Scientist: How does a nanobody grip a site that mixes charged side chains with exposed aromatic rings, spread over helices and loops? The target is a bacterial integrase SAM-like N-terminal domain-containing protein.

Target sequence: MNNLTDREINEAKKRTKYIYPDNISHEHNDCIKIAYEWLDAQKKNKSQTTKRFMLKHYIQEWSGKYISTSDVEVAATLHPEINGQYPFYNISSRLTEPSVSRLENIGEPEHSNTNRNKHKSEIYKLHE

Starting nanobody: QVQLVESGGGLVQAGGSLRLSCAASGLTISTAEVGWFRQAPGKEREFVAAIGGIDTTYYADSVKGRFTISRDNSKNTQYLQMNSLKPEDTAVYYCAAEVFGSESSGKDKYYWGQGTQVTVSS

Modelled complex:
């Protein structure tokens, strides 16, 4: 998978169809990169799920960093295999826990061990 | 109808403190992710702090150690305690709440207050 550049991310923000178009919120492009890596780890289906996942919360807990819904939406727009609209994407309900190695080169992680303490591997059926 | 009403902003000297309040009506903050964002002139709105439904807190690096987010569920109000304020903290501060849909409601909702000005003089 190609590393995302700030240019690619900033262009994706312009074409993203946000579910909250008057309330878009992005702290840093690294948050979008984190969301992208979580989404990339998931198996892709041919059709969108009808299950409501707590996507931003799963990604926040896995990474230990605040991730907005807007961040996930841009990441989904960037991903070539993902279709749908938050939170209903074409990802498997059998979630894959991403390896933490996916985070190694996304900025210096500001670790809050408290934030990672809420990470629950049991929501995942598969593990990288 | 959901309303978020901020209060507690104002003018303060560097090194001082302010406490922002955000009173919510039409939603229950104990089941929402609530937080604060800020926007300085000529800049994009940026994340400051958030507190989730199980009291997990998040802070932007620029405010960690100086700001504390909390909530009082009995008053349906969240707070941002801002200590050791710097001129760089000057911004309009917005209260926000994200309420996730259930199967029965079907939609996630994101609400913003009107904002309160914080000005930190040197």
């Amino acid at each position: 998978m190609n590393n995302l550049t700030d240019r690619e991310i900033n262009e994706a923000k312009k074409r993203t169809k946000y579910i909250y178009p008057d309330n878009i919120s992005h702290e840093h492009n690294d948050c979008i990169k984190i969301a992208y890596e979580w989404l990339d780890a998931q198996k892709k289906n041919k059709s969108q799920t009808t299950k409501r996942f707590m996507l931003k919360h799963y990604i926040q807990e896995w990474s230990g960093k605040y991730i907005s819904t807007s961040d996930v939406e841009v990441a989904a727009t960037l991903h070539p295999e993902i279709n749908g609209q938050y939170p209903f994407y074409n990802i498997s309900s059998r979630l894959t826990e991403p390896s933490v190695s996916r985070l190694e080169n996304i900025g210096e992680p500001e670790h809050s061990n408290t934030n990672r303490n809420k990470h629950k591997s049991e929501i995942y059926k598969l593990h990288e | 109808q959901v309303q978020l009403v901020e209060s507690g902003g104002g003018l303060v000297q560097a090194g001082g403190s302010l406490r922002l309040s955000c009173a919510a009506s039409g939603l229950t903050i104990s089941t929402a992710e609530v937080g604060w964002f800020r926007q300085a002139p000529g800049k994009e709105r940026e994340f400051v702090a958030a507190i989730g439904g199980i009291d997990t807190t998040y802070y932007a690096d620029s405010v960690k150690g100086r700001f504390t987010i909390s909530r009082d569920n009995s008053k349906n109000t969240q707070y941002l305690q801002m200590n050791s304020l710097k001129p760089e903290d000057t911004a309009v501060y917005y209260c926000a709440a994200e309420v996730f849909g259930s199967e029965s409601s079907g939609k996630d909702k994101y609400y913003w207050g009107q904002g309160t000005q914080v000005t930190v003089s040197s």

Colleague: It has to repay the cost of stripping water from polar groups while fitting against the rings. All structures and outcomes here are computed, and none is measured. Numbering runs sequentially along each chain, without an antibody scheme.

At the start, the binder's Phe37, Phe47, Ala50 and Tyr58 surround target Tyr66. Its Glu33 and Glu98 form salt bridges with target Lys56, and its Asp108 forms one with target Arg52.

Scientist: What does Glu33Asp + Thr57Asn do, in CDR1 and CDR2?

Colleague: It ranks lower, with no reliable pose, so the parent sequence stays. Besides pairing with target Lys56, Glu33 hydrogen-bonds to target Gln60, while Thr57 only grazes target Asn115. The shorter aspartate may fall short of its partners, but the two mutations cannot be separated.

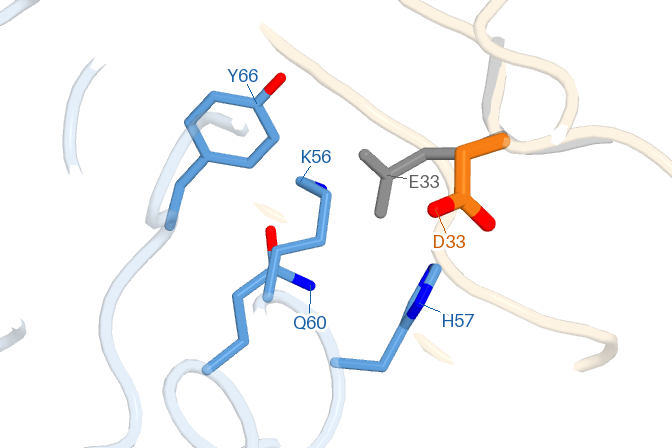
Glu33Asp on the earlier pose near target Lys56 and Gln60, with the old side chain gray, the new one orange and target residues blue. These views use one predicted model apiece and draw its polar contacts as dashes; only those that persist from model to model count as bonds in the text.

Scientist: And Tyr58Arg + Gly106Leu, in CDR2 and CDR3?

Colleague: The modelled interaction gets weaker and the placement is uncertain, so both are dropped. Tyr58 lies against target Gln60, Lys65, Tyr66 and Asn115, and the Gly106 backbone hydrogen-bonds to target Arg52. Replacing a ring with a positive charge beside a lysine could be costly, as could restricting a flexible glycine.

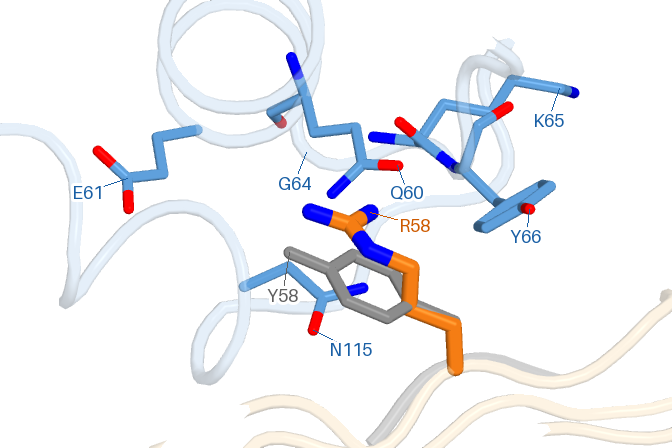
Tyr58Arg on the earlier pose near target Gln60, Lys65, Tyr66 and Asn115.

Scientist: What about Lys109Tyr + Tyr110Leu in CDR3?

Colleague: Predicted affinity is much higher, and this becomes the parent sequence. Tyr110 only brushed target Tyr20, Asn23 and Tyr66, whereas Leu110 packs against Tyr20. Position 109 gives up a backbone hydrogen bond to Tyr20, and its new ring just skims that residue.

Elsewhere, binder Asp108 loses its backbone bond to Tyr20 and Tyr58 leaves target Asn115, but Glu98 now both hydrogen-bonds to Tyr20 and rests against it. The loop seems to fit that ring better, though neither mutation can take sole credit.

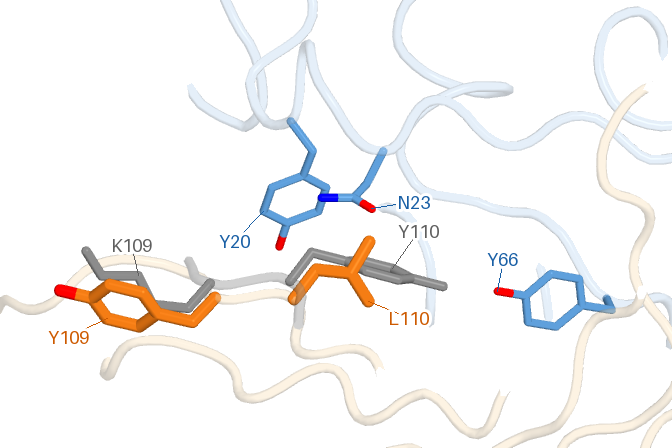
Lys109Tyr + Tyr110Leu with target Tyr20, Asn23 and Tyr66.

Scientist: Does Ser105Thr, in the same loop, change anything?

Colleague: It ranks about level, and Ser105 stays. Neither residue keeps steady contact with the target, so the extra methyl group presumably has nothing to cover.

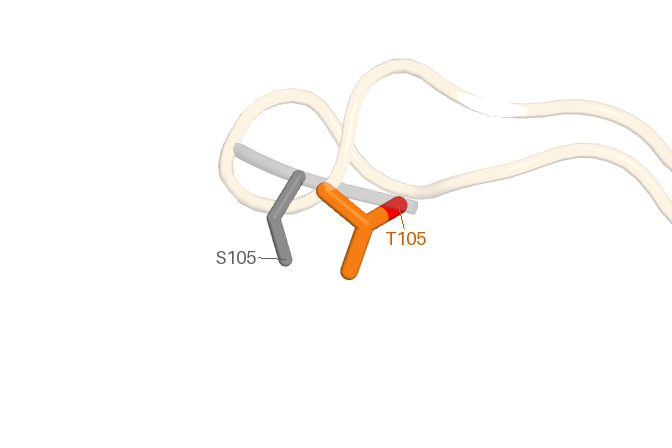
Ser105Thr, with no target residue close enough to draw.

Scientist: How does Phe100Tyr + Lys107Ala fare, also in CDR3?

Colleague: That variant is predicted to bind far more weakly, lacks a dependable pose and is discarded. Phe100 sits against Lys56 and His57 on a target helix, while Lys107 hardly reaches target Arg52. An added hydroxyl might be crowded or buried without a partner, although losing the lysine could also matter.

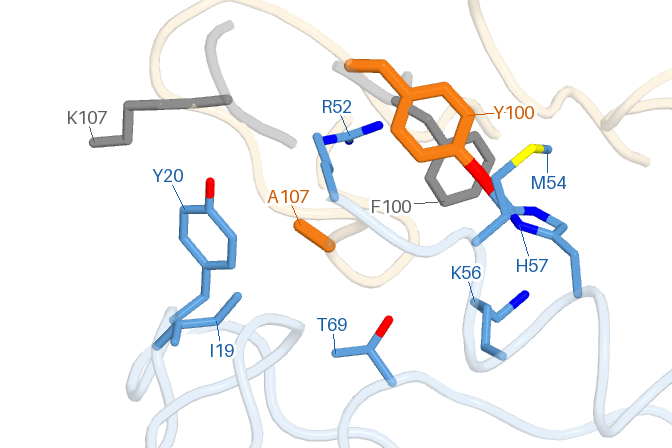
Phe100Tyr + Lys107Ala near target Arg52, Met54, Lys56 and His57.

Scientist: What happens with Tyr109Leu?

Colleague: The modelled interaction gets much weaker, so Tyr109 is kept. Both residues make only glancing contact with target Tyr20, yet the pose shifts. Binder Glu98 loses its hydrogen bond and packing with Tyr20, and Ile54 loses a backbone bond to target Lys118. I infer that the ring at 109 supports the loop's shape, helping other residues reach the target.

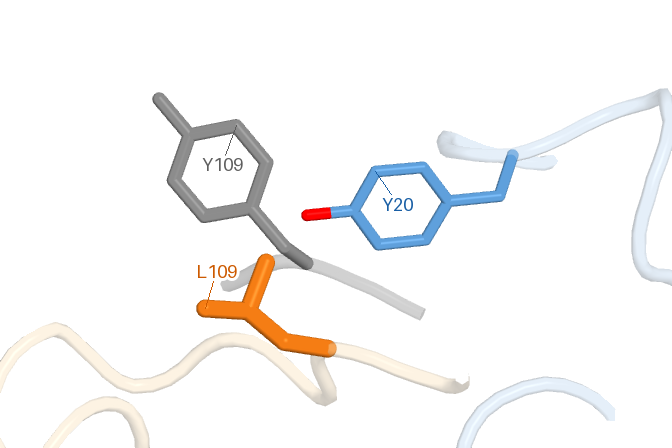
Tyr109Leu beside target Tyr20.

Scientist: And next door, Leu110Arg?

Colleague: Predicted affinity is far lower, with no trustworthy pose, and the parent sequence stands. Leucine offers target Tyr20 a compact nonpolar surface. Arginine can stack on aromatic rings, but here its length and charge are probably hard to accommodate.

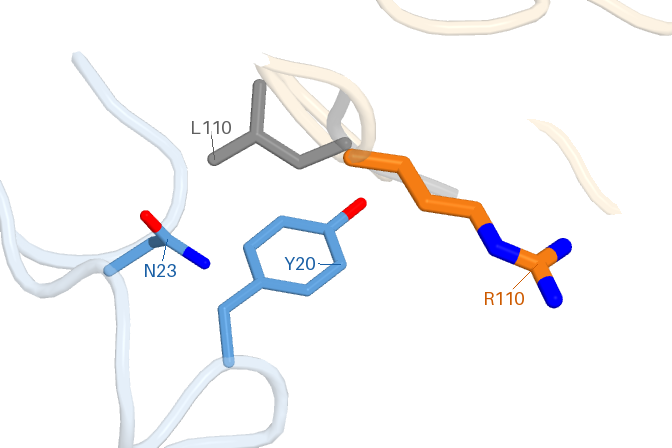
Leu110Arg on the earlier pose near target Tyr20 and Asn23.

Scientist: What does Gly52Trp do in CDR2?

Colleague: The design is predicted to bind more tightly and becomes the new parent sequence. Glycine had no lasting target contact, while tryptophan packs against target Met54 and His57. Its broad ring plausibly fills empty space beside those side chains.

Binder Glu33 also gains a hydrogen bond to His57. Meanwhile, Ile54 and Thr56 release target Lys118, Thr56 settles against target Asn115, and the Thr57 backbone hydrogen-bonds to Asn115.

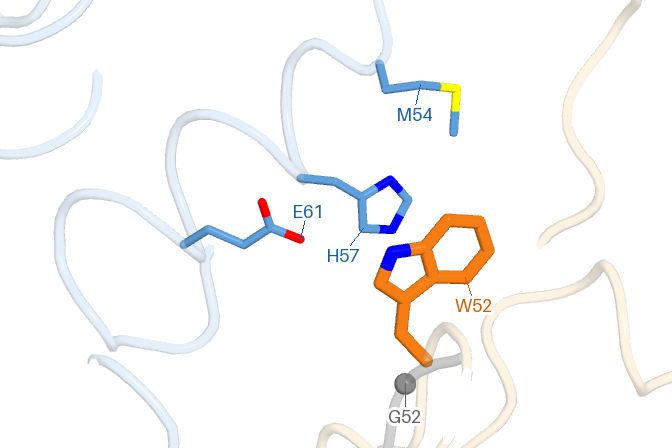
Gly52Trp with target Met54, His57 and Glu61.

Scientist: How about Trp52Phe + Leu110Glu?

Colleague: This pair ranks far lower, yields no convincing pose and is not kept. Phenylalanine would cover less of target Met54 and His57 than tryptophan does, and glutamate puts a charge where leucine meets target Tyr20. The arginine result makes that charge a suspect, but this step cannot tell us whether Phe52 alone is tolerated.

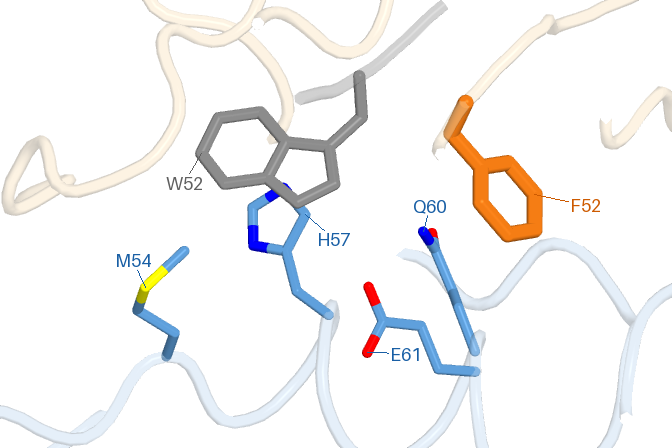
Trp52Phe near target Met54, His57, Gln60 and Glu61.

Scientist: What comes of Tyr59Met in CDR2?

Colleague: Predicted affinity is essentially unchanged, so Tyr59 remains. Both residues hydrogen-bond to target Ser112 from backbone to backbone, which needs no particular side chain. Binder Thr56 and Thr57 lose their contacts with target Asn115, at no evident net cost.

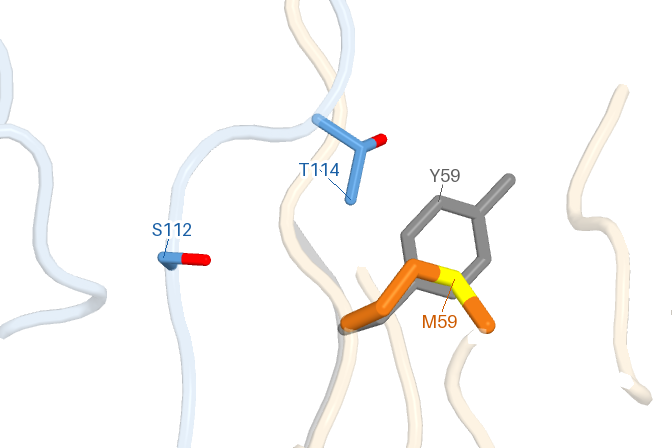
Tyr59Met near target Ser112 and Thr114.

Scientist: And Glu103Phe in CDR3?

Colleague: The modelled interaction holds steady, and the mutation is not adopted. Glu103 lightly touches target Lys51 and Arg52, and phenylalanine merely brushes Arg52. Binder Thr56 trades target Asn115 for Lys118, and Thr57 loses its bond to Asn115. The negative charge at 103 appears dispensable.

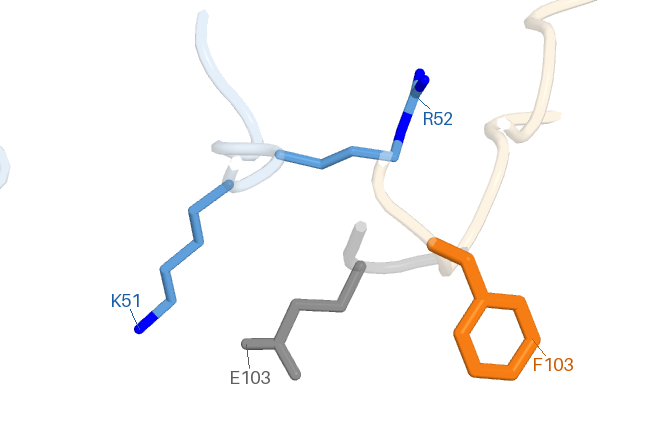
Glu103Phe near target Lys51 and Arg52.

Scientist: What about Glu103Arg?

Colleague: It ranks much lower and has no well-defined pose, so Glu103 stays. Arginine would bring a positive charge close to target Lys51 and Arg52. Since neutral phenylalanine is tolerated, repulsion is a likelier explanation than loss of the acid.

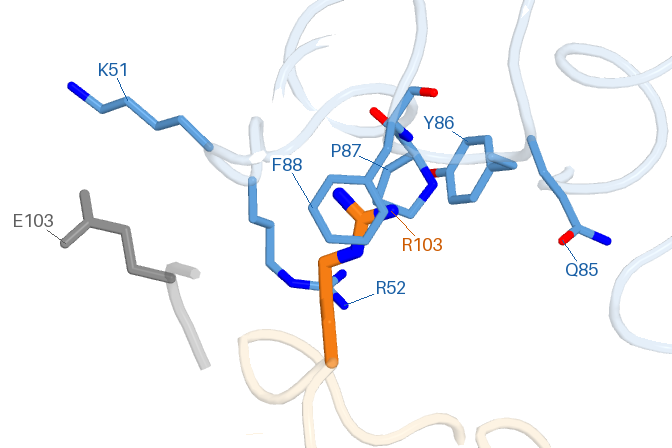
Glu103Arg on the earlier pose near target Lys51, Arg52, Tyr86 and Phe88.

Scientist: How does Tyr109Trp compare?

Colleague: It is predicted to bind about as tightly, and the parent sequence keeps tyrosine. Tryptophan likewise only grazes target Tyr20. Two aromatics serve where leucine does not, which fits a supporting role for a flat ring.

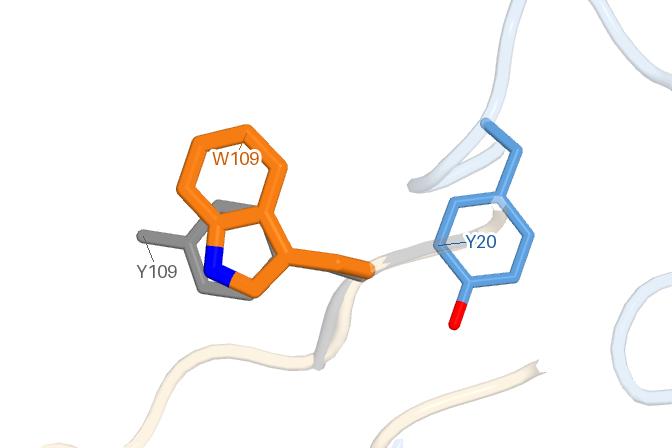
Tyr109Trp beside target Tyr20.

Scientist: What is the effect of Tyr59Lys?

Colleague: The ranking hardly moves, and Tyr59 is retained. The backbone bond to target Ser112 persists, as it does with methionine, so even a charged side chain seems acceptable here.

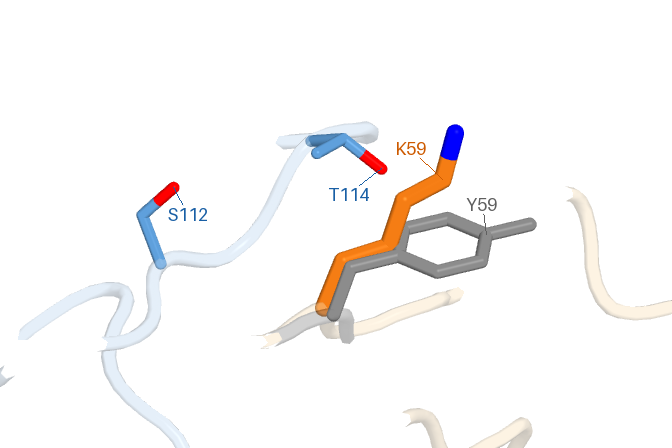
Tyr59Lys near target Ser112 and Thr114.

Scientist: And Thr56His + Leu110Met, in CDR2 and CDR3?

Colleague: Predicted affinity stays about the same, so neither is carried forward. Where Thr56 rested on target Asn115, histidine hydrogen-bonds to target Glu61 and packs against it and Lys118. Met110 preserves the nonpolar contact with target Tyr20. Binder Asp55 gains a salt bridge to Lys118, while Asp61 stops packing against target His111. The gains and losses may simply cancel.

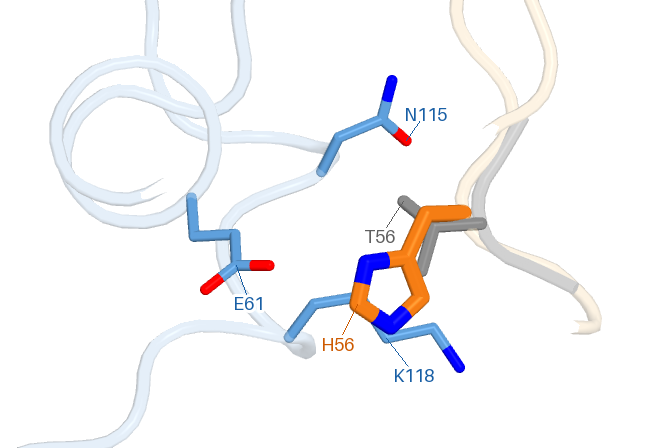
Thr56His near target Glu61, Asn115 and Lys118.

Scientist: Which design comes out best overall?

Colleague: The one carrying Gly52Trp + Lys109Tyr + Tyr110Leu. It ranks far higher than the start, and its interface is predicted with confidence.

Final nanobody: QVQLVESGGGLVQAGGSLRLSCAASGLTISTAEVGWFRQAPGKEREFVAAIWGIDTTYYADSVKGRFTISRDNSKNTQYLQMNSLKPEDTAVYYCAAEVFGSESSGKDYLYWGQGTQVTVSS

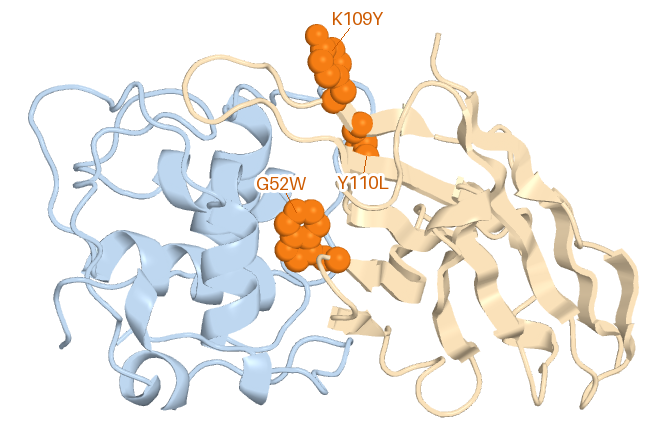
The final complex, with the target pale blue, the binder pale orange and side chains that differ from the start as orange spheres.

Scientist: So what does this target want from a binder?

Colleague: The predictions favor tryptophan at binder position 52 against target Met54 and His57, an aromatic at 109, and a nonpolar chain such as leucine or methionine at 110 against target Tyr20, which binder Glu98 also holds.

They support keeping binder Glu33 near target Lys56, Tyr58 on target Tyr66 and Phe100 against target His57, though these change only in paired mutations. Binder Asp108 and the CDR3 backbone engage target Arg52 but are largely untested. Binder positions 59 and 105 accept the substitutions tried, without gain.

The predictions argue against leucine at 109, arginine at 103, and arginine or possibly any charge at 110. Added contacts alone do not ensure higher predicted affinity, and a residue that scarcely meets the target can still matter.